User: The target is a DUF4913 domain-containing protein from Streptomycetaceae.

Target sequence: MEEVLAVHRLLAQWAGFVAGVEDGYCWCAPEYHNDMACRDGLAEVWSALPAEPAAALRPVLDRWDARFRAATVPWPGHEEDVRWWRGRIPRLLEAEPGEPLSRGWPHGWDMMPFPRPDGVRVER

Starting nanobody, numbered sequentially: QVQLQESGGGLVQPGGSLRLSCAASGSTFIPHIMGWYRQPPGKQREWVATILSSGKTYYADSVKGRFAISRDNAKNTVYLQMNDLKPEDTAVYYCNAFRDMRSSWGQGTQVTVSS

Folding the sequences together gives this model.
């Protein structure tokens, strides 16, 4: 019961985050990193679900994971691990109109240790 | 938390070469993205070069073709080979280790290219 409620809450958080990434992520890179904590929590709690709720919820998780993969690109040179979502950058970042970019990055992303990859667009 | 120590800076004439080293300790080096930054006199710190754990490298336009970054995972050390040095390369050079949106910085090593 508590595990099912926790998974529902974390799925809602993951869904809201993924939808926001699809629309153009408008927060800083550290906040993006923190926002993925709900998906970490899903991975940790999932194994504690009873079989019936797990089977019912798996297609929902898979659908949102697929949407996140489609809305993101891998870090340059990234090798996928268990927390594969942690190695993804949004395909679309929002910036203020007229904002100068740093190595292609908008404000709040200029701490990234490489130039903005070709697969990442910045919308002003 | 990784700790970084740079070495190899000094005074060099234009056209000369230097090799900077950065030794890492305190945690494993391998998962970090390693890089070099520099702070010219009176200016903000600027990015110079990056090497991923995969070995892929990136360079600022101002140093492409002159500088080469490399890493030795067995020695927990990253290097910056600087060739054809120019007065505008004068700066304090900092080693950077990046992981999980956090940076660790060394104390810096001075490079001076006399004009």
């Amino acid at each position: 019961m508590e595990e099912v409620l926790a998974v529902h809450r974390l799925l809602a958080q993951w869904a809201g985050f993924v939808a926001g990434v699809e629309d153009g992520y408008c927060w800083c890179a550290p906040e993006y990193h923190n926002d993925m904590a709900c998906r970490d929590g899903l991975a940790e709690v999932w194994s504690a679900l009873p079989a019936e709720p797990a089977a019912a919820l798996r297609p929902v998780l898979d659908r949102w994971d697929a949407r996140f993969r489609a809305a993101t690109v891998p870090w340059p040179g990234h090798e996928e691990d268990v927390r594969w979502w942690r190695g993804r950058i949004p395909r679309l970042l929002e910036a203020e109109p007229g904002e100068p970019l740093s190595r292609g990055w908008p404000h709040g992303w200029d701490m990234m240790p490489f130039p903005r990859p070709d697969g990442v667009r910045v919308e002003r | 938390q990784v700790q970084l120590q740079e070495s190899g800076g000094g005074l060099v004439q234009p056209g000369g070469s230097l090799r900077l080293s950065c030794a890492a300790s305190g945690s494993t080096f391998i998962p970090h993205i390693m890089g070099w930054y520099r702070q010219p006199p009176g200016k903000q710190r600027e990015w110079v070069a990056t090497i991923l754990s995969s070995g892929k490298t990136y360079y600022a336009d101002s140093v492409k073709g002159r500088f080469a970054i490399s890493r030795d995972n067995a020695k927990n050390t990253v290097y910056l080979q600087m060739n054809d040095l120019k007065p505008e390369d004068t700066a304090v050079y900092y080693c950077n280790a990046f992981r999980d949106m956090r940076s660790s910085w060394g104390q810096g090593t001075q490079v001076t290219v006399s004009s």

Reply: All structures and binding outcomes here are computed predictions, not laboratory measurements.

User: The first design mutates the binder's tyrosine 58 to phenylalanine, aspartate 100 to leucine and methionine 101 to phenylalanine. On the target, Tyr58 touches Pro76, Phe114 and Pro115; Asp100 touches His33; and Met101 touches Ala29, His33, Trp75 and Met112. Is predicted binding stronger or weaker?

Reply: Far weaker. No reliable binding pose emerges. A rigid ring may fit poorly where flexible Met101 sits, but any of the mutations could be responsible. The starting nanobody remains the current lead.

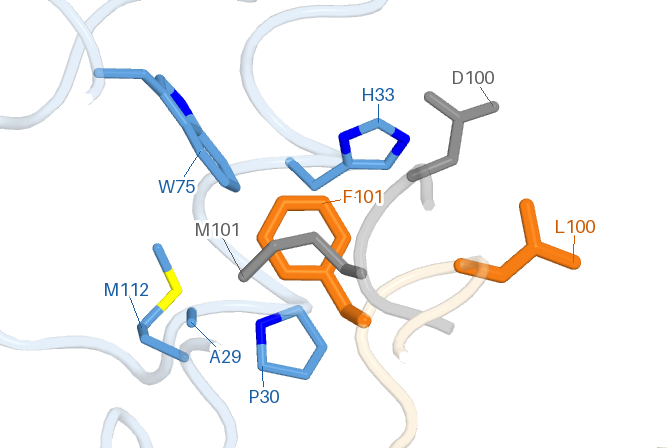
Binder methionine 101 to phenylalanine and aspartate 100 to leucine, with old side chains gray, new ones orange, and target Ala29, Pro30, His33, Trp75 and Met112 blue. Each close-up shows one of several predicted models, with close polar atoms joined by dashes; the text follows the consensus of the predictions, so the two can differ.

User: Binder Leu52 rests against target Pro76, and Phe98 against target Trp75 and Pro113. Does mutating leucine 52 to proline and phenylalanine 98 to alanine strengthen binding?

Reply: No, predicted binding gets much weaker, and the nanobody cannot be placed with confidence. Alanine removes a broad nonpolar surface, while proline may distort the binder's CDR2 loop.

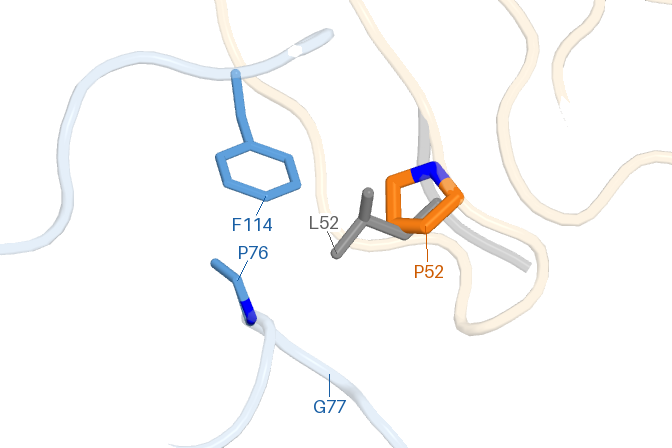
Binder leucine 52 to proline, overlaid on the earlier pose beside target Pro76, Gly77 and Phe114.

User: Take isoleucine 33 to proline, phenylalanine 98 to tyrosine and aspartate 100 to asparagine. Binder Ile33 and Phe98 both contact target Trp75 and Pro113, and Asp100 meets target His33. Is this a stronger binder than the current lead, or a weaker one?

Reply: A far weaker one in the prediction, with no dependable pose. Proline's backbone constraint or tyrosine's added hydroxyl could upset this nonpolar patch.

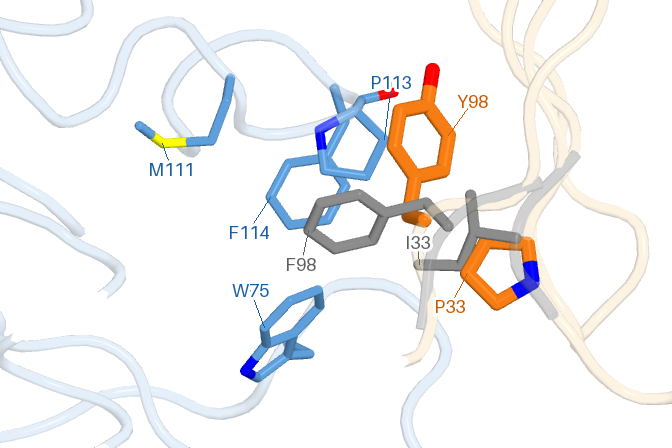
Binder phenylalanine 98 to tyrosine and isoleucine 33 to proline, overlaid on the earlier pose near target Trp75 and Pro113.

User: What about serine 53 to threonine and serine 54 to threonine? Binder Ser53 has no consistent target contact, and Ser54 only grazes target Gly77. Pick the word: stronger or weaker?

Reply: Stronger, as modelled. Thr54 hydrogen-bonds to the backbone of target Gly77 and leans on Glu79, while Thr53 still has no steady partner. Threonine keeps the hydroxyl and adds a methyl branch, which may help orient it. This design becomes the current lead.

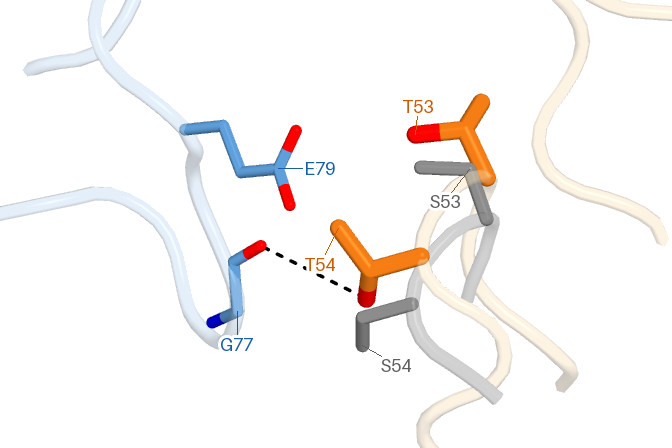
Binder serine 54 to threonine and serine 53 to threonine, near target Gly77 and Glu79.

User: Binder Phe98 now touches target Trp75, Met111 and Pro113, and Asp100 still meets target His33. Does phenylalanine 98 to leucine with aspartate 100 to threonine strengthen binding?

Reply: No, computed binding falls sharply, leaving the pose uncertain. Leucine is nonpolar but may not replace a flat ring against tryptophan and proline. The threonine could also contribute.

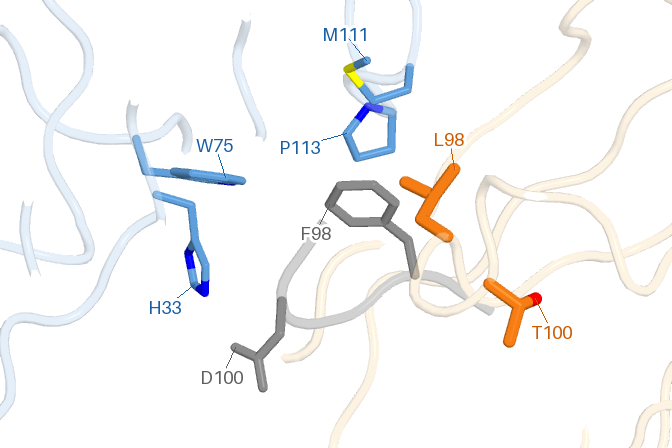
Binder phenylalanine 98 to leucine and aspartate 100 to threonine, overlaid on the earlier pose near target His33, Trp75 and Pro113.

User: Consider tyrosine 58 to histidine, phenylalanine 98 to leucine and aspartate 100 to isoleucine. Binder Tyr58 lies against target Pro76, Phe114 and Pro115, and the others sit as just described. A stronger binder or a weaker one?

Reply: A much weaker one is predicted, without a trustworthy pose. Shrinking both large aromatic side chains probably costs packing against the target's loops.

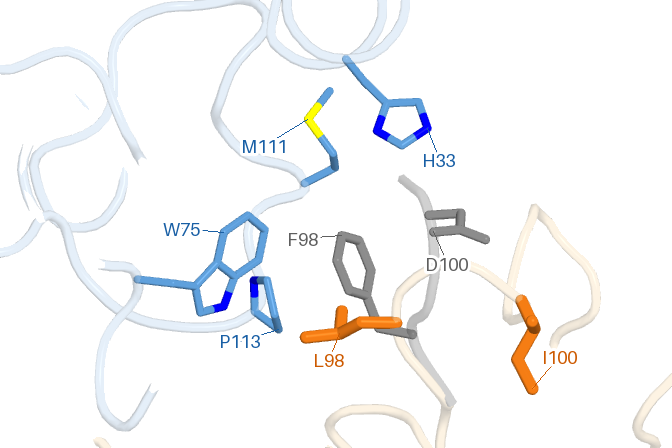
Binder phenylalanine 98 to leucine and aspartate 100 to isoleucine, overlaid on the earlier pose near target His33, Trp75 and Pro113.

User: Now threonine 54 to serine and tyrosine 58 to asparagine. Binder Thr54 engages target Gly77 and Glu79, and Tyr58 covers target Pro76, Phe114 and Pro115. Stronger or weaker?

Reply: Far weaker by prediction, and no clear pose forms. The starting design docks with serine at 54, so suspicion falls mainly on small, polar asparagine facing those nonpolar rings.

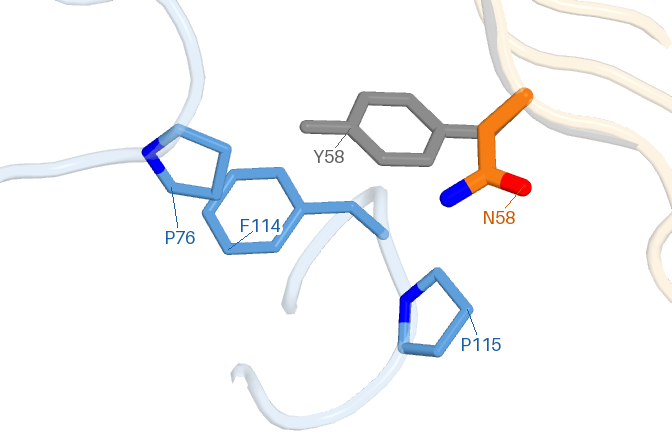
Binder tyrosine 58 to asparagine, overlaid on the earlier pose beside target Pro76, Phe114 and Pro115.

User: Does combining threonine 54 to serine, phenylalanine 98 to tyrosine and aspartate 100 to serine strengthen binding? The old residues' target partners include Gly77, Trp75 and His33, respectively.

Reply: No, expected binding is much weaker, and the placement is unresolved. The ring survives at 98, so its surroundings may disfavor a hydroxyl, though the serines cloud that inference.

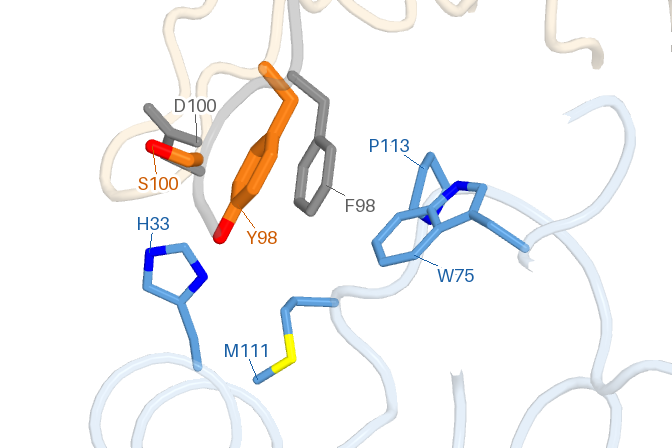
Binder phenylalanine 98 to tyrosine and aspartate 100 to serine, overlaid on the earlier pose near target His33, Trp75 and Pro113.

User: Binder Tyr58 contacts target Pro76, Phe114 and Pro115, and Phe98 contacts target Trp75, Met111 and Pro113. Does tyrosine 58 to proline with phenylalanine 98 to asparagine give a stronger binder or a weaker one?

Reply: A far weaker one, computationally, with no credible pose. Losing both rings likely strips away much nonpolar contact, and proline may also disturb the binder's backbone.

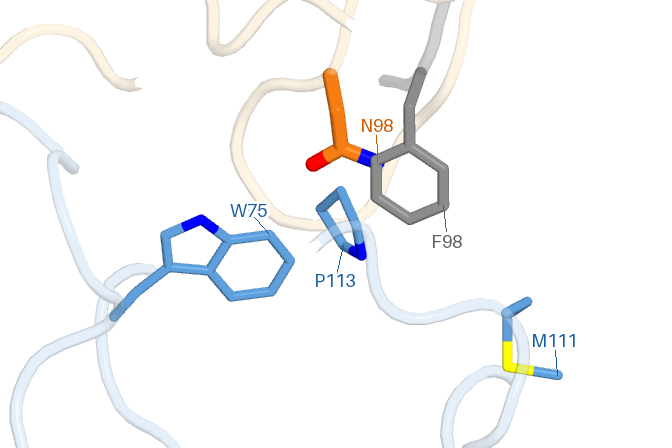
Binder phenylalanine 98 to asparagine, with target Trp75, Met111 and Pro113.

User: Next come isoleucine 33 to valine, lysine 56 to glycine and tyrosine 58 to aspartate. On the target, Ile33 touches Trp75 and Pro113, Lys56 brushes Gly77, and Tyr58 covers Pro76, Phe114 and Pro115. Which word fits, stronger or weaker?

Reply: Weaker, by a wide predicted margin, and the new contacts cannot be assigned. Aspartate would put a charge against a nonpolar surface, and glycine may loosen CDR2.

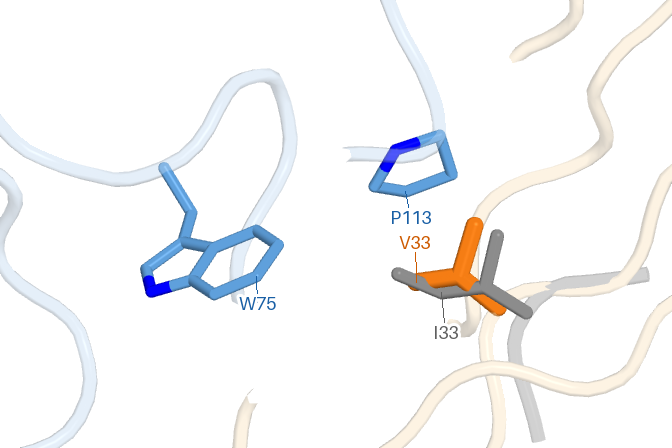
Binder isoleucine 33 to valine, with target Trp75 and Pro113.

User: Binder Leu52 meets target Pro76, and Phe98 meets target Trp75, Met111 and Pro113. Does leucine 52 to phenylalanine with phenylalanine 98 to isoleucine strengthen binding?

Reply: No, modelled binding drops steeply, with no settled pose. A ring may crowd position 52, or branched isoleucine may fit badly in the space phenylalanine fills.

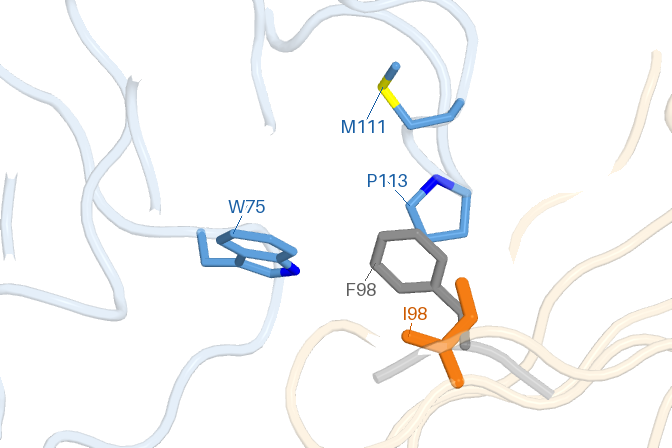
Binder phenylalanine 98 to isoleucine, overlaid on the earlier pose beside target Trp75, Met111 and Pro113.

User: Another design has histidine 32 to tyrosine, leucine 52 to threonine and threonine 54 to leucine. Binder His32 lacks a steady contact, Leu52 touches target Pro76, and Thr54 bonds to target Gly77 and touches Glu79. A stronger binder than the current lead, or a weaker one?

Reply: A far stronger one is predicted. Binder Thr52 and Thr53 now hydrogen-bond to the backbone of target Gly77. Leu54 bonds to it through its own backbone and lies along target Gly77, His78 and Glu79. Binder Ile33 also reaches target Phe114, while Tyr32 has no stable contact.

Glycine leaves its backbone accessible, so a smaller, polar residue at 52 may let CDR2 settle against it. No mutation can take sole credit, and all three carry forward in the current lead.

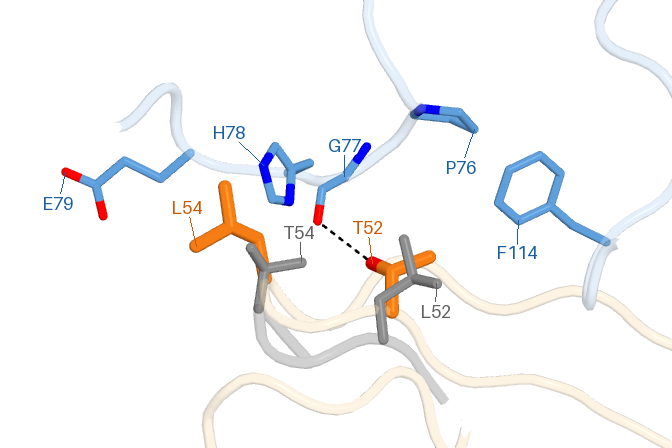
Binder threonine 54 to leucine and leucine 52 to threonine, with target Pro76, Gly77, His78, Glu79 and Phe114.

User: How about threonine 53 to valine, lysine 56 to valine and tyrosine 58 to isoleucine? On the target, Thr53 bonds to Gly77, Lys56 now touches Pro76, and Tyr58 spans Pro76, Phe114 and Pro115. Stronger or weaker?

Reply: Much weaker, as computed. On the target, Val53 only skims Glu79, Val56 touches Gly77, and Ile58 keeps just Pro76. Binder Phe98 gains target Met112, but positions 52, 53 and 54 all lose their hydrogen bonds to target Gly77. Valine has threonine's shape without its hydroxyl, which may unravel that network, and isoleucine lacks tyrosine's reach.

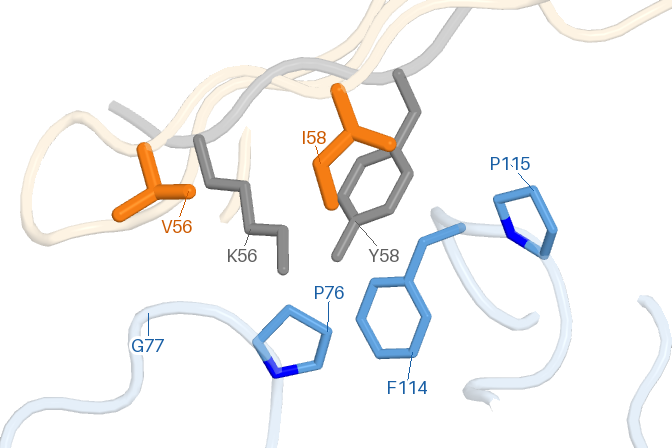
Binder tyrosine 58 to isoleucine and lysine 56 to valine, with target Pro76, Gly77, Phe114 and Pro115.

User: Does tyrosine 58 to alanine with phenylalanine 98 to isoleucine strengthen binding? The first ring sits on target Pro76, Phe114 and Pro115, the second on Trp75, Met111 and Pro113.

Reply: No, predicted binding is far weaker, with no convincing pose. The remodelled CDR2 apparently cannot make up for losing both rings.

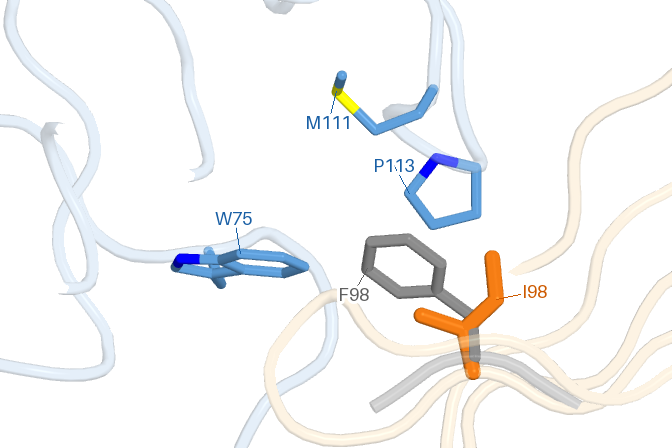
Binder phenylalanine 98 to isoleucine, overlaid on the earlier pose near target Trp75, Met111 and Pro113.

User: Binder Ile33 touches target Trp75, Pro113 and Phe114, and Asp100 touches target His33. With isoleucine 33 to valine and aspartate 100 to glutamine, is the binder stronger than the current lead, or weaker?

Reply: Weaker in the prediction. Gln100 still touches target His33, but Val33 keeps only target Pro113, and binder Met101 loses target Trp75. Valine is a carbon shorter, so looser packing is a plausible cause, though glutamine may play a part.

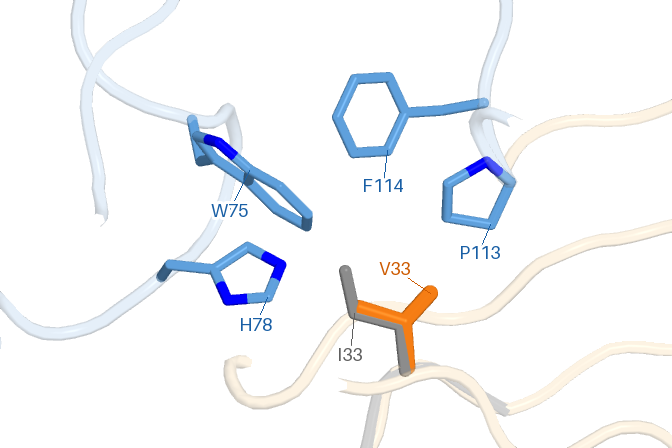
Binder isoleucine 33 to valine, with target Trp75, His78, Pro113 and Phe114.

User: Take isoleucine 33 to glutamate and phenylalanine 98 to leucine, where both old residues press against target Trp75 and Pro113. Pick the word: stronger or weaker?

Reply: Far weaker, as modelled, and no pose is reliable. Burying glutamate's charge in this nonpolar patch is probably costly, on top of any packing lost with the ring.

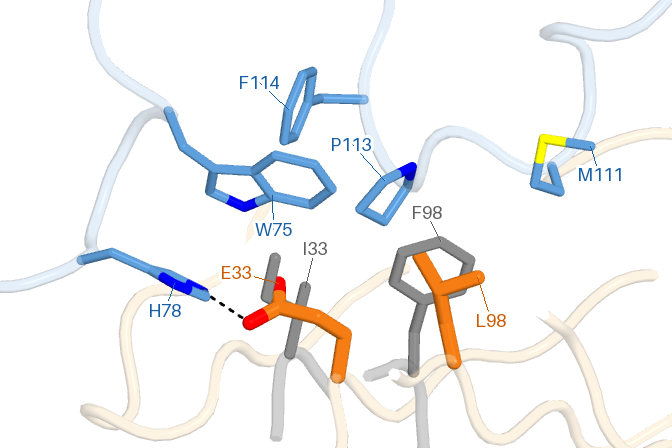
Binder phenylalanine 98 to leucine and isoleucine 33 to glutamate, with target Trp75, Met111, Pro113 and Phe114.

User: Binder Thr52 and Leu54 bond to target Gly77, and Phe98 contacts target Trp75, Met111 and Pro113. Do threonine 52 to proline, leucine 54 to serine and phenylalanine 98 to leucine strengthen binding?

Reply: No, expected binding weakens greatly, and the complex is poorly defined. Proline lacks threonine's hydroxyl and the other replacements are smaller, so both hydrogen bonding and packing may suffer.

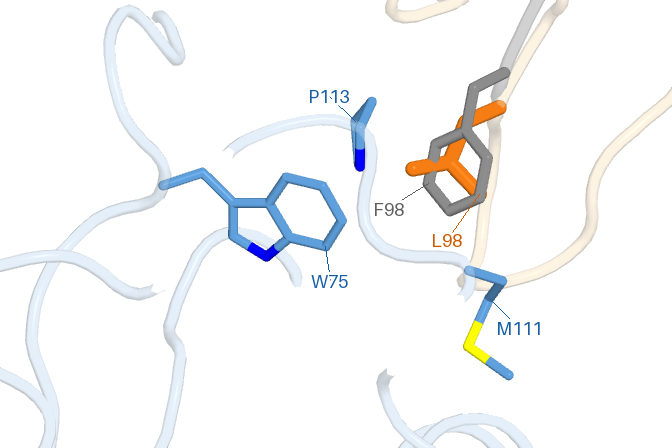
Binder phenylalanine 98 to leucine, with target Trp75, Met111 and Pro113.

User: Consider threonine 52 to isoleucine, threonine 53 to tyrosine and tyrosine 58 to phenylalanine. Both threonines bond to target Gly77, and Tyr58 covers target Pro76, Phe114 and Pro115. A stronger binder or a weaker one?

Reply: A much weaker one is predicted. Ile52 touches target Pro76 and Gly77 without a hydrogen bond, Tyr53 finds no steady partner, and Leu54 loses its backbone bond. Phe58 keeps tyrosine's contacts, so the lost bonding to target Gly77 is the likelier explanation.

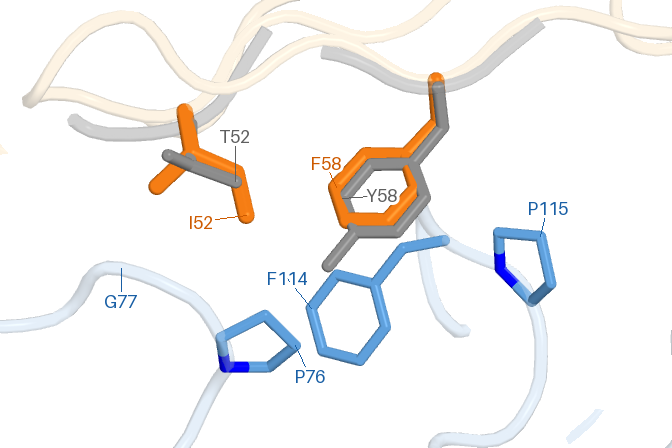
Binder tyrosine 58 to phenylalanine and threonine 52 to isoleucine, with target Pro76, Gly77, Phe114 and Pro115.

User: Which design is best overall, and what does this target want?

Reply: The current lead is best, with far stronger predicted binding than the start. Its net mutations are histidine 32 to tyrosine, leucine 52 to threonine, serine 53 to threonine and serine 54 to leucine.

Final sequence: QVQLQESGGGLVQPGGSLRLSCAASGSTFIPYIMGWYRQPPGKQREWVATITTLGKTYYADSVKGRFAISRDNAKNTVYLQMNDLKPEDTAVYYCNAFRDMRSSWGQGTQVTVSS

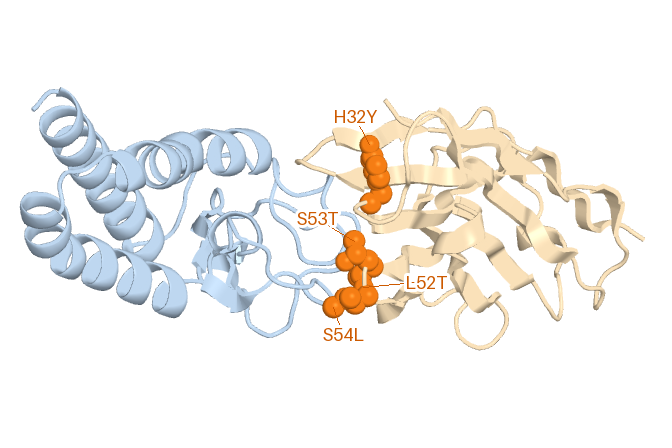
The final complex, with the target pale blue, the binder pale orange and side chains that differ from the start as orange spheres.

The predictions favor small hydroxyl-bearing side chains at binder positions 52 and 53, bonding to the backbone of target Gly77. Leucine suits 54, where the binder's backbone supplies the bond.

They also favor nonpolar and aromatic packing, with binder Ile33, Tyr58 and Phe98 covering the target loops around Trp75, Pro76 and Pro113 to Pro115. Flexible Met101 bridges the target's loops and its helix at His33, which Asp100 also touches, with no clear need for its charge. Binder Trp47 lies against target Arg103 and Pro115, and Thr50 bonds to the backbone of target Pro113, though neither is varied.

The predictions argue against removing the hydroxyls at binder 52 and 53, shrinking or charging 33 or 58, replacing Phe98, or putting proline in the interface. Every design combines mutations, so these preferences for individual positions remain inferences.